The target here is peptidyl-prolyl cis-trans isomerase C, an enzyme that helps proline peptide bonds switch between their cis and trans forms. The sequence used may be one domain of it:
MANKVKASHILVDKHSQAEKIHDQVTKHNFSNLAKNFSTCPSRKKGGNLGEFGRGQMVKEFDKVVFAMEVGEISKPVKTKFGYHIIMRTK

The binder is a nanobody of 120 residues, and it started out as:
EVQLAESGGGLVEPGGSLRLSCAASGRISDYPGVGWGRQAPGKQRELVATISRGGSTDYVDSVKGRFTISRDNAKNTVYLQMNSLKPEDTAVYYCNASKLNERGAVQDSWGQGTQVTVSS

A model of the two together, with the target as the first chain:
Amino acid sequence: MANKVKASHILVDKHSQAEKIHDQVTKHNFSNLAKNFSTCPSRKKGGNLGEFGRGQMVKEFDKVVFAMEVGEISKPVKTKFGYHIIMRTK
Amino acid sequence: EVQLAESGGGLVEPGGSLRLSCAASGRISDYPGVGWGRQAPGKQRELVATISRGGSTDYVDSVKGRFTISRDNAKNTVYLQMNSLKPEDTAVYYCNASKLNERGAVQDSWGQGTQVTVSS
């Protein structure tokens, strides 16, 4: 049985920028912050990554999102691409 | 579709240094993740150093304190300064540029490699 989640993210280059976004982010404004600040192409969809299983994302992202509760927004997560703010939606 | 060309490999004595360069075709700044991997004989290729567009670096433990990655987005070039080289650093070194697609999946580009040999 595959364990799948649905999540959105905001990707930024700098840790300080990620911290500032994390300080103001809510479930309500997440999409707008992604559209305004994310460097990932998913910004066009408000950071929505859709549904995915384990191993489909980079290791550090995968480790965090599969440990999150539904509705949770993560602290900044460092990957080789920069810093992610992750929201698990399912 | 960035093309990557590595240079600066060679034969070096233990304790010596080498500086690898990677010239990119196209804008390296479009790739939030760049790095260097290596493949020793009989082993799988492993990333050993990465640097994000924002300058955040990461290294595998075996090279920490000895290797320094840098990127020069204006020159479309990635560097790996390798100091205190050991025979176990012998490998083909590959430049890597990575970005994410709309679904967050990794898209990698790799160069053709440059040989680094550290004599025992």
């Amino acid at each position: 049985m595959a364990n799948k989640v649905k999540a959105s993210h905001i990707l930024v280059d700098k840790h300080s920028q990620a911290e500032k976004i994390h300080d103001q982010v809510t479930k309500h404004n997440f999409s707008n912050l992604a559209k305004n600040f994310s460097t990932c192409p998913s910004r066009k969809k408000g950071g929505n990554l859709g549904e995915f299983g384990r191993g489909q994302m980079v290791k550090e992202f995968d480790k965090v999102v599969f440990a999150m509760e539904v509705g949770e927004i993560s602290k900044p997560v460092k990957t080789k691409f920069g810093y992610h703010i992750i929201m698990r939606t399912k | 579709e960035v093309q990557l060309a590595e240079s600066g490999g060679g034969l070096v004595e233990p304790g010596g240094s080498l500086r690898l360069s990677c010239a990119a075709s196209g804008r390296i700044s479009d790739y939030p993740g760049v790095g260097w991997g290596r493949q020793a004989p009989g082993k799988q290729r492993e990333l050993v150093a990465t640097i994000s567009r924002g300058g955040s670096t990461d290294y595998v433990d075996s090279v920490k304190g000895r290797f320094t990655i840098s990127r020069d987005n204006a020159k479309n070039t990635v560097y790996l300064q390798m100091n205190s080289l050991k025979p176990e650093d012998t490998a083909v070194y590959y430049c890597n540029a990575s970005k994410l697609n709309e679904r967050g999946a990794v898209q990698d580009s790799w160069g053709q490699g440059t040989q680094v040999t550290v004599s025992s």

Everything said below about structure or binding is a computational inference, not an observation. Numbering runs sequentially along each chain.

In the starting model, all three CDR loops met the target. Phe81 of the target was the hub: the binder's Pro32 (CDR1) and Ser98, Leu100 and Val106 (all CDR3) rested against it. Around that patch lay polar contacts. Arg53 in CDR2 formed a salt bridge with the target's Asp13, Ser56 hydrogen-bonded to Lys78 and Tyr83, and Asp108 in CDR3 paired with Lys80. Each trial below altered the parent sequence, meaning the best design up to that point.

Trial 1 combined the mutations p.Arg53Lys and p.Gly54Lys in CDR2. Arg53 held the target's Asp13 through charge and contact, while Gly54 only grazed Asp13 and Lys14. The pair was predicted to be strongly deleterious, and the parent sequence stayed as it was. The model gave no trustworthy placement for the variant, so its contacts cannot explain the drop. One possible factor is the extra positive charge brought close to the target's Lys14.

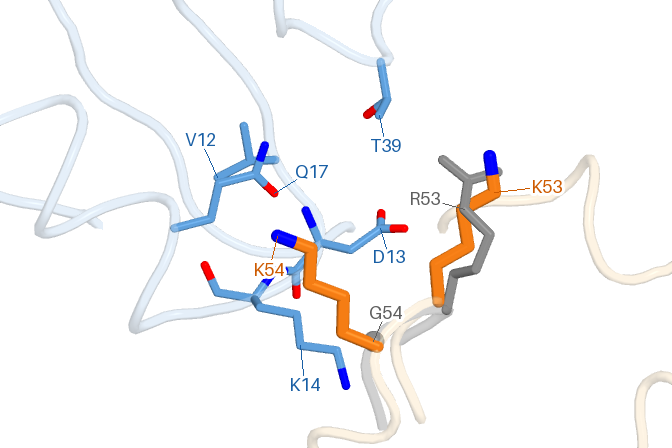
Close-up of p.Arg53Lys and p.Gly54Lys laid onto the earlier design's pose, with old side chains in gray, new ones in orange and target residues, including Asp13 and Lys14, in blue. The close-ups each come from a single predicted structure, whose polar contacts are dashed; the text follows the consensus of the predictions, so the two can differ.

Trial 2 brought p.Gly33Gln in CDR1 together with p.Asn101Ser, p.Glu102Asp and p.Arg103Gly in CDR3. Glu102 lay against the target's Pro41. The other three made only light contacts: Gly33 with Lys80 and Phe81, Asn101 with Cys40 and Pro41, and Arg103 with Leu49 and Met57. Computed binding went down sharply, and the set was dropped. Again the predicted complex was too uncertain to read, and with four changes at once, none can be singled out.

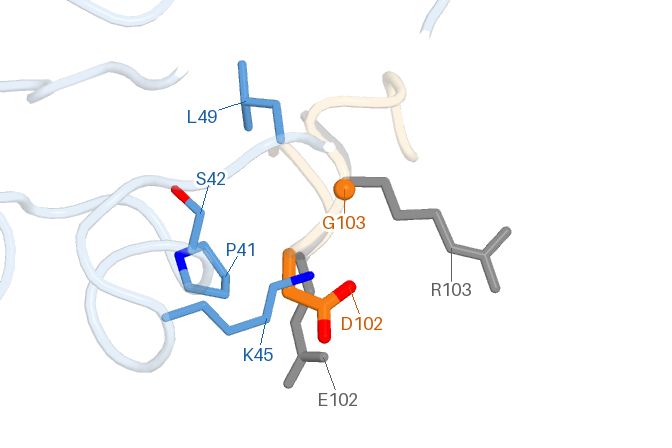
Close-up of p.Glu102Asp and p.Arg103Gly, with the target's Pro41, Ser42, Lys45 and Leu49.

Trial 3 paired p.Arg103Tyr with p.Ala105Arg, both in CDR3. Arg103 brushed the target's Leu49 and Met57, and Ala105 had no steady partner. This variant was superior by the score and became the new parent sequence. Tyr103 still made only light contacts, now reaching Lys45 as well, while Arg105 settled against Gln56. The likely benefit is the added contact from a longer side chain at 105, though the two mutations were not tested apart.

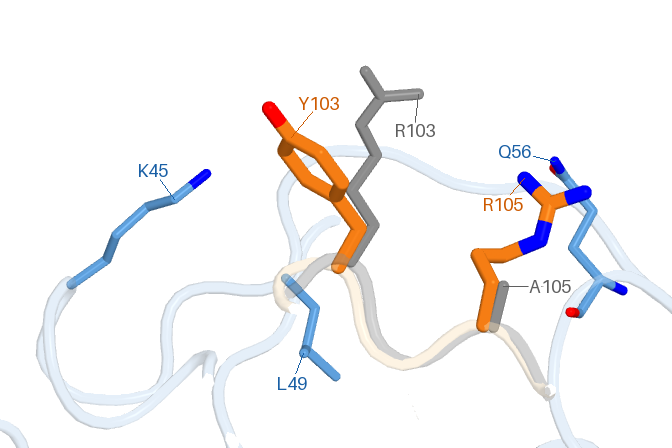
Close-up of p.Arg103Tyr and p.Ala105Arg, with the target's Lys45, Leu49 and Gln56.

Trial 4 introduced p.Ser52Gly, p.Arg53Ser, p.Leu100Val and p.Gly104Asn. Ser52 skimmed the target's Lys80, Phe81 and Gly82, Arg53 held Asp13, Leu100 sat against Cys40 and Phe81, and Gly104 lightly met Leu49 and Met57. The variant ranked far worse and was not kept. Asn104 gained contact with His9, Leu49 and Met57, and Val100 kept its neighbors. Ser53 still hydrogen-bonded to Asp13, but being uncharged it could not replace the salt bridge, which may be part of the loss.

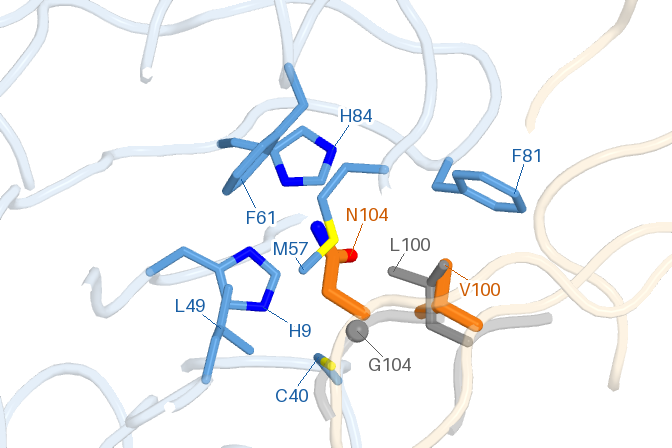
Close-up of p.Leu100Val and p.Gly104Asn, with target residues including His9, Cys40, Leu49, Met57 and Phe81.

Trial 5 made four changes: p.Pro32Lys, p.Ile51Leu, p.Arg53Lys and p.Ser56Gly. Pro32 leaned on the target's Phe81, Ile51 only grazed Lys80, Arg53 bridged to Asp13, and Ser56 hydrogen-bonded to Lys78 and Tyr83. The combination was predicted to be highly deleterious, so the parent sequence was retained. Lys32 found a hydrogen bond to the backbone of Thr39, but Lys53 and Gly56 had no steady contacts left. Losing those polar links in CDR2 plausibly outweighed the one gained in CDR1.

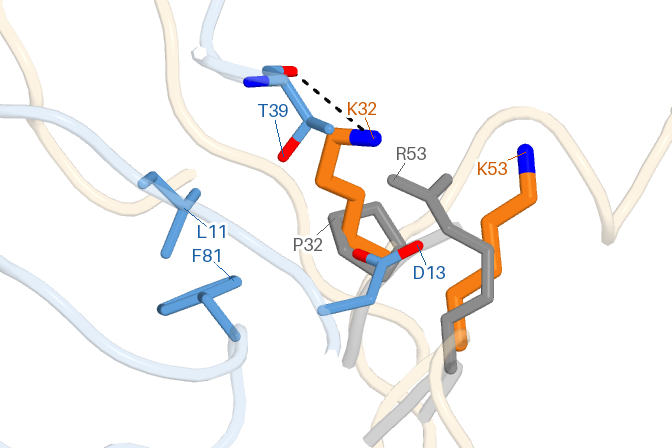
Close-up of p.Pro32Lys and p.Arg53Lys, with the target's Leu11, Asp13, Thr39 and Phe81.

Trial 6 joined p.Ser98Asn to p.Arg105Lys in CDR3. Ser98 hydrogen-bonded to the target's Lys80 and touched Phe81, while Arg105 lay along Gln56. Computed binding fell steeply, and the parent sequence did not change. Both swaps look conservative on paper, but the model offered no dependable pose, so the contacts give no reason.

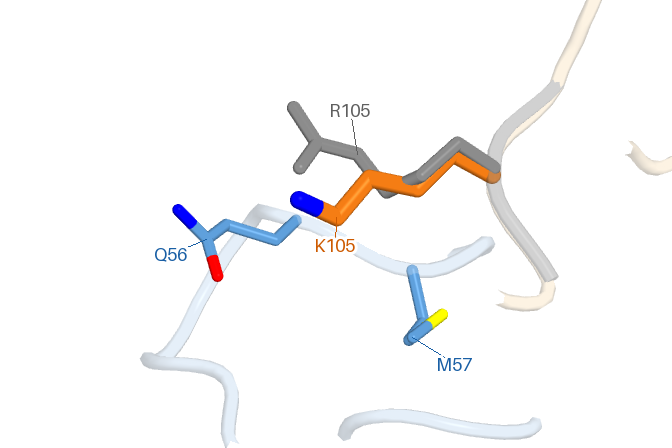
Close-up of p.Arg105Lys, with the target's Gln56 and Met57.

Trial 7 tested p.Gly33Ala alongside p.Ser98Ala. Gly33 brushed the target's Lys80 and Phe81, and Ser98 contacted the same two residues, with a hydrogen bond to Lys80. The pair ranked better and was carried forward. Ala33 now sat firmly against Lys80 and Phe81, and Ala98 kept Phe81 while giving up the hydrogen bond. Arg105 also reached Met57, although some CDR2 contacts with Lys78 and Tyr83 disappeared. Small nonpolar side chains probably suit the surface around Phe81.

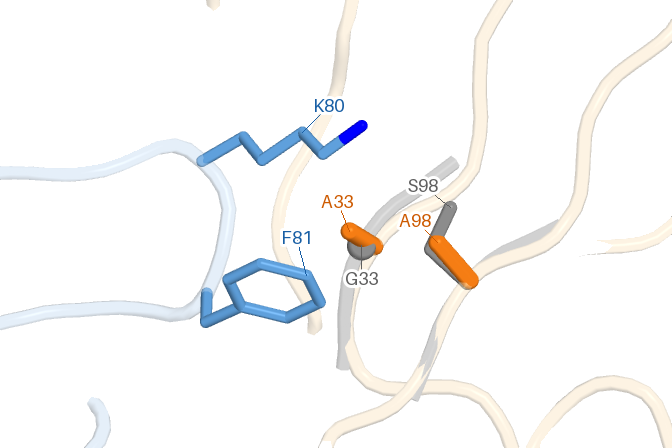
Close-up of p.Ser98Ala and p.Gly33Ala, with the target's Lys80 and Phe81.

Trial 8 carried p.Ala33Pro, p.Gly54Asp, p.Tyr103Asn and p.Arg105Ala. Ala33 rested on the target's Lys80 and Phe81, and the backbone of Gly54 hydrogen-bonded to Lys14. Tyr103 lightly touched Lys45, Leu49 and Met57, and Arg105 lay against Gln56 and Met57. The variant proved far inferior by the score and was set aside. Asp54 formed a salt bridge with Lys78, Asn103 hydrogen-bonded to Lys45, and Pro33 kept its contacts. Ala105, however, only skimmed its old partners, and the loss of that long side chain may have cost more than the new polar links returned.

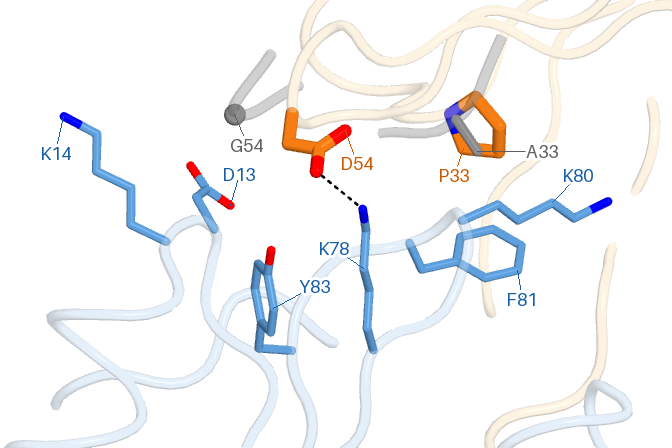
Close-up of p.Ala33Pro and p.Gly54Asp, with target residues including Asp13, Lys14, Lys78, Lys80 and Phe81.

Trial 9 put together p.Gly54Glu, p.Ser56Thr, p.Asn101Gln and p.Arg105Lys. Gly54 used its backbone to hydrogen-bond to the target's Lys14, Ser56 hydrogen-bonded to Lys78, Asn101 grazed Cys40 and Pro41, and Arg105 covered Gln56 and Met57. This set was predicted to be deleterious, and the parent sequence stood. Glu54 touched Asp13 and Lys14, Thr56 lost its hydrogen bond, Gln101 changed little, and Lys105 held nothing steadily. A likely contributor is the repulsion between Glu54 and Asp13, both negative.

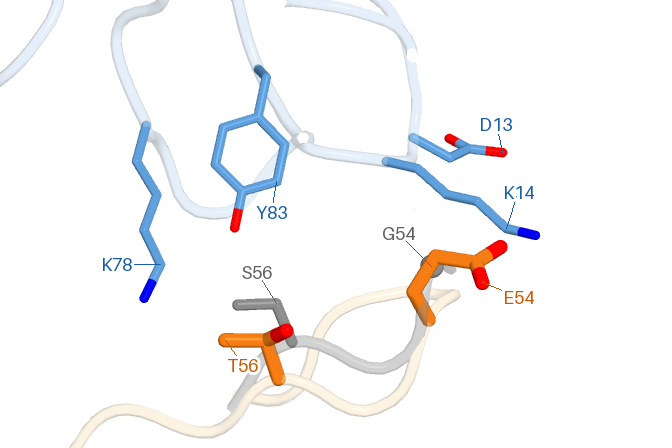
Close-up of p.Gly54Glu and p.Ser56Thr, with the target's Asp13, Lys14, Lys78 and Tyr83.

Trial 10 grouped p.Ile28Leu in CDR1 with p.Lys99Arg, p.Val106Ala and p.Gln107Glu in CDR3. Ile28 and Gln107 had no steady target contact, Lys99 grazed the target's Phe81, and Val106 rested on it. Computed binding went up, and all four mutations entered the parent sequence. The direct contacts hardly moved: Ala106 still met Phe81, and Arg99 still only brushed it. Nearby, the salt bridge between Asp108 and Lys80, absent from the previous parent's model, was present again. The contacts do not show which mutation helped.

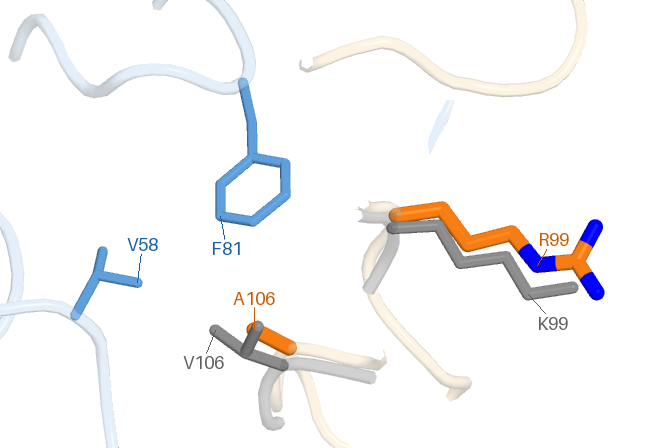
Close-up of p.Val106Ala and p.Lys99Arg, with the target's Val58 and Phe81.

Trial 11 changed p.Leu100Asp and p.Tyr103Ser. Leu100 was lodged against the target's Cys40 and Phe81, and Tyr103 made light contact with Lys45, Leu49 and Met57. The variant ranked far worse and went no further. No reliable pose emerged, but placing a charged aspartate where a greasy leucine had faced Phe81 is a plausible cause.

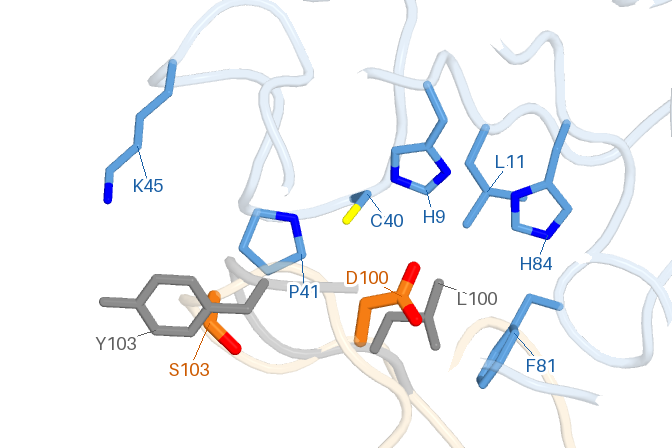
Close-up of p.Leu100Asp and p.Tyr103Ser, with target residues including Cys40, Lys45 and Phe81.

Trial 12 tried p.Val34Ala, p.Gly54Ala, p.Tyr103Gly and p.Ala106Pro. Val34 did not contact the target, Gly54 skimmed the target's Asp13 and Lys14, Tyr103 lightly met Lys45, Leu49 and Met57, and Ala106 sat on Phe81. The combination was predicted to be roughly neutral, so it did not replace the parent sequence. Ala54 made firmer contact with Asp13, Pro106 added Val58, and Gly103 lost Lys45. Gains and losses may simply have balanced.

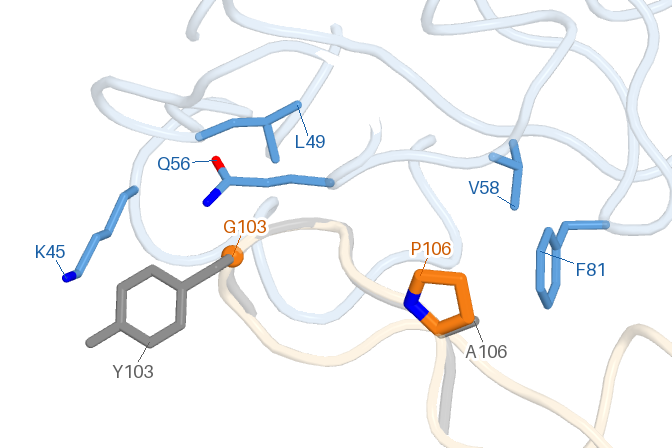
Close-up of p.Ala106Pro and p.Tyr103Gly, with target residues including Lys45, Leu49, Val58 and Phe81.

Trial 13 was p.Arg53Gly with p.Thr57Ser. Arg53 had its salt bridge to the target's Asp13, and Thr57 barely reached Lys78. The pair was inferior by the score and was not adopted. Gly53 could only graze Asp13, Ser57 held nothing steady, and Pro32 lost its contact with Phe81. The missing charge at 53 is the likeliest reason, though Thr57 changed too.

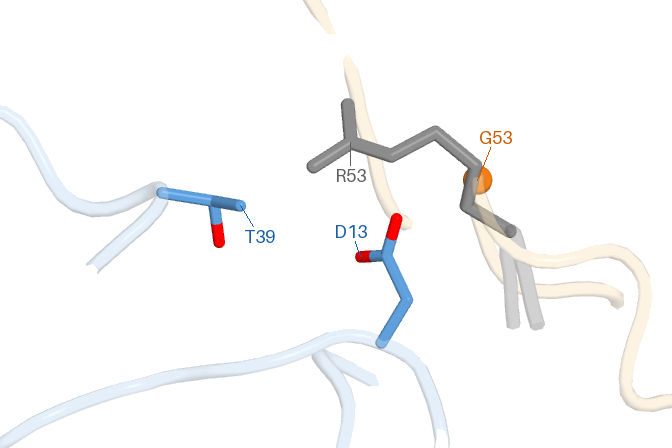
Close-up of p.Arg53Gly, with the target's Asp13 and Thr39.

Trial 14 assembled p.Pro32Ser, p.Thr50Tyr, p.Gly54Asn and p.Glu102Gln. Pro32 lay on the target's Phe81, Thr50 and Gly54 made slight contacts with Lys80 and with Asp13 and Lys14, and Glu102 rested against Pro41. Computed binding dropped heavily, leaving the parent sequence in place. Yet Ser32 and Gln102 kept their neighbors, Tyr50 covered Lys80, and Asn54 hydrogen-bonded to the backbone of Asp13. Ala33 lost Phe81 and Ser56 lost Lys78, which may hint that the bulk of Tyr50 disturbed the loops around it.

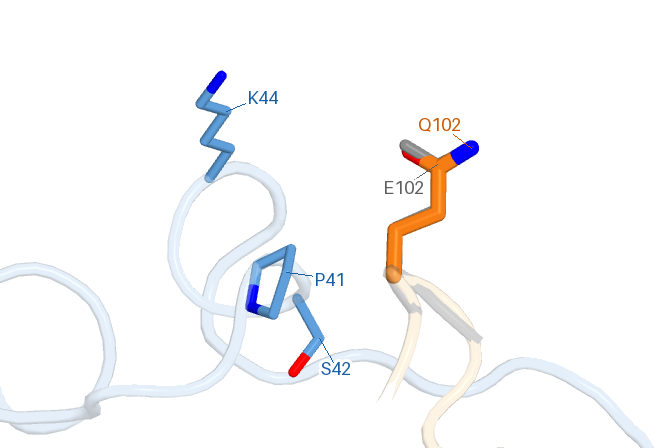
Close-up of p.Glu102Gln, with the target's Pro41, Ser42 and Lys44.

Trial 15 placed p.Ala33Trp beside p.Gly54Lys. Ala33 sat against the target's Lys80 and Phe81, and Gly54 only brushed Asp13 and Lys14. The result was predicted to be severely deleterious, and the parent sequence remained. Trp33 kept both neighbors and added a hydrogen bond to the backbone of Lys80, while Lys54 lay on Asp13. Ser56 lost its hydrogen bond to Lys78. These contacts do not account for so large a drop; the sheer size of tryptophan is one candidate.

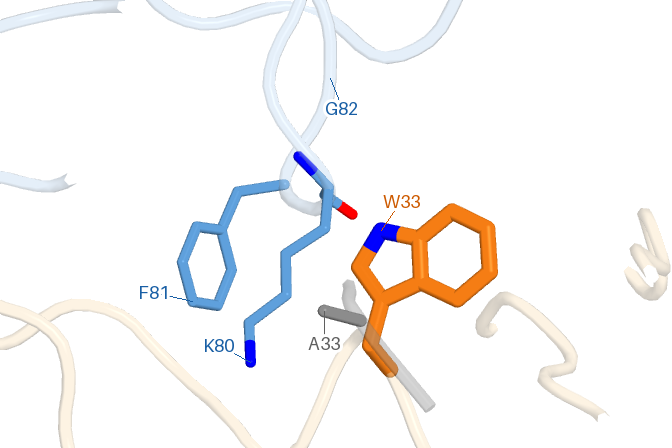
Close-up of p.Ala33Trp, with the target's Lys80, Phe81 and Gly82.

Trial 16 combined p.Pro32Phe and p.Gly104Tyr. Pro32 met the target's Phe81, and Gly104 lightly touched Leu49 and Met57. The variant ranked much worse and was discarded. On the model it looked rich: Phe32 reached Leu11, Thr39 and Phe81, while Tyr104 lay among His9, Met57, Phe61 and Phe81 and hydrogen-bonded to Thr79 and His84. Leu100, though, lost Cys40. More contact did not mean better predicted binding, and the contacts do not say why.

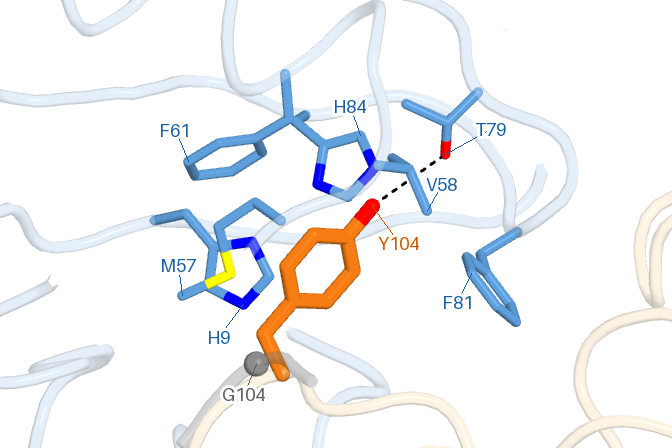
Close-up of p.Gly104Tyr, with target residues including His9, Met57, Phe61, Thr79, Phe81 and His84.

Trial 17 comprised p.Pro32Ser, p.Ser56Thr, p.Gly104Trp and p.Arg105Lys. Pro32 rested on the target's Phe81, Ser56 hydrogen-bonded to Lys78, Gly104 grazed Leu49 and Met57, and Arg105 covered Gln56 and Met57. It was predicted to be profoundly deleterious and was left behind. Trp104 spread over His9, Leu49, Met57, Phe61 and Phe81, but Lys105 gave up Gln56, and Thr56 turned to the backbone of Asp13. Arg53 lost its salt bridge with Asp13, a plausible part of the cost.

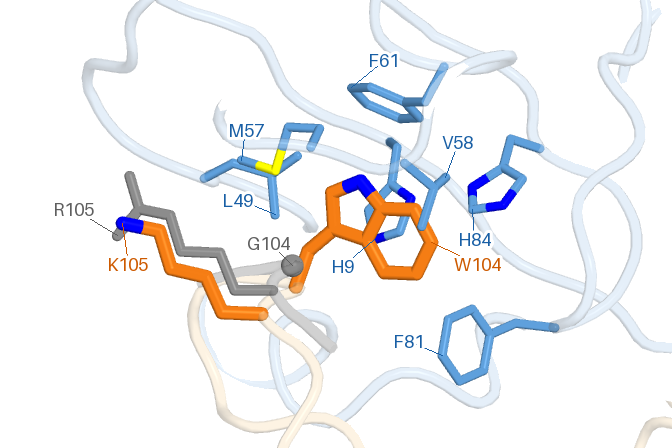
Close-up of p.Gly104Trp and p.Arg105Lys, with target residues including His9, Leu49, Met57, Phe61 and Phe81.

Trial 18 merged p.Gly54Ile, p.Leu100Ile, p.Tyr103Asn and p.Gly104Met. Gly54 skimmed the target's Asp13 and Lys14, Leu100 sat on Cys40 and Phe81, and Tyr103 and Gly104 made light contacts around Leu49 and Met57. Computed binding sank far below that of the parent sequence, which was kept. Ile100 held its place, Asn103 hydrogen-bonded to Lys45, and Met104 touched five target residues, His9 and Phe61 among them. Ile54 lay against Asp13, where a greasy side chain gains little from a charged partner; that may have contributed.

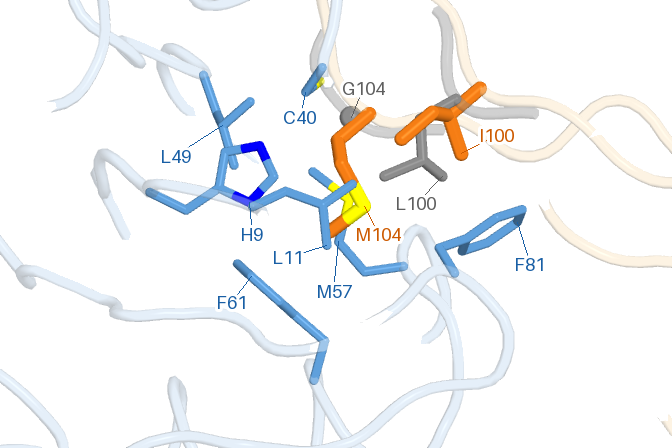
Close-up of p.Leu100Ile and p.Gly104Met, with target residues including His9, Cys40, Leu49, Met57, Phe61 and Phe81.

Trial 19 matched p.Pro32Tyr with p.Arg105Lys. Pro32 rested on the target's Phe81, and Arg105 on Gln56 and Met57. The pair ranked worse, and the parent sequence held. Tyr32 reached Leu11, Thr39 and Phe81 and hydrogen-bonded to the backbone of Thr39, while Lys105 kept both of its partners. The listed contacts improved, so they leave the result unexplained.

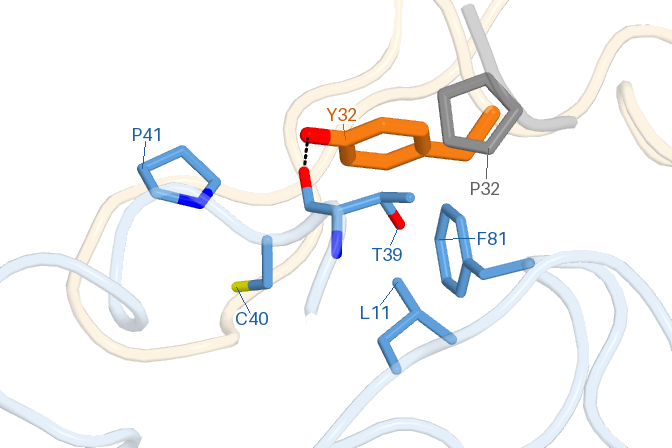
Close-up of p.Pro32Tyr, with target residues including Leu11, Thr39 and Phe81.

The best design overall was therefore the one that emerged from trial 10, predicted to be far better than the start:
EVQLAESGGGLVEPGGSLRLSCAASGRLSDYPAVGWGRQAPGKQRELVATISRGGSTDYVDSVKGRFTISRDNAKNTVYLQMNSLKPEDTAVYYCNAARLNEYGRAEDSWGQGTQVTVSS

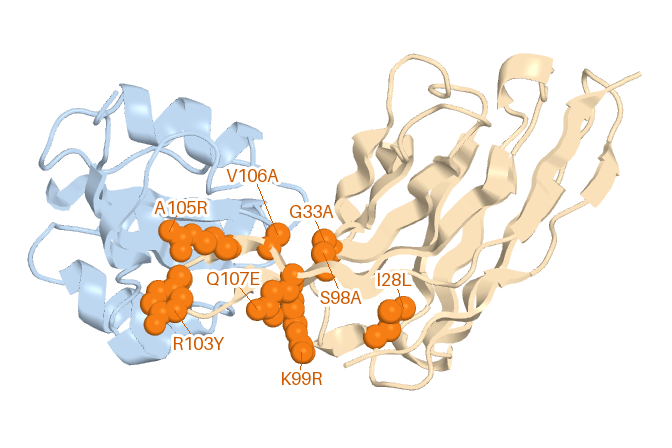
The whole final complex, with the target in pale blue, the binder in pale orange and the side chains that differ from the start as orange spheres.

What does this target want from a binder? The predictions favor a compact, nonpolar cluster around the target's Phe81. Pro32, Ala33, Ala98, Leu100 and Ala106 supply it in the final design. At 33 and 98, alanine arrived in a winning pair, while glutamine, proline and tryptophan at 33 and asparagine at 98 all appeared in losing sets. At 106, alanine came in with a gain and proline with a near tie. No replacement for Pro32 or Leu100 appeared in a better design, though each was tested in company.

Charge matters at the edges. Arg53 faces the target's Asp13, and every set that replaced it, whether with lysine, serine or glycine, ranked worse. Asp108 pairs with Lys80 and was never varied. Arg105, lying over Gln56 and Met57, came in with a gain, and every set that changed it to lysine or alanine lost. Ser56 is best kept for its hydrogen bond to Lys78, and Glu102 for its contact with Pro41, with the same caution about combined mutations. Tyr103 also arrived with a gain; asparagine and serine there came only in losing sets, but glycine once came with a near tie, so its role is less certain.

The predictions also favor restraint at the glycines. At 54, no substitution produced a better design, and alanine, in the near tie, was the mildest. At 104, asparagine, tyrosine, tryptophan and methionine all gained contacts, yet each sat in a variant that ranked far worse. Filling space there is best avoided: on this target, a longer list of contacts was not a reliable sign of better predicted binding.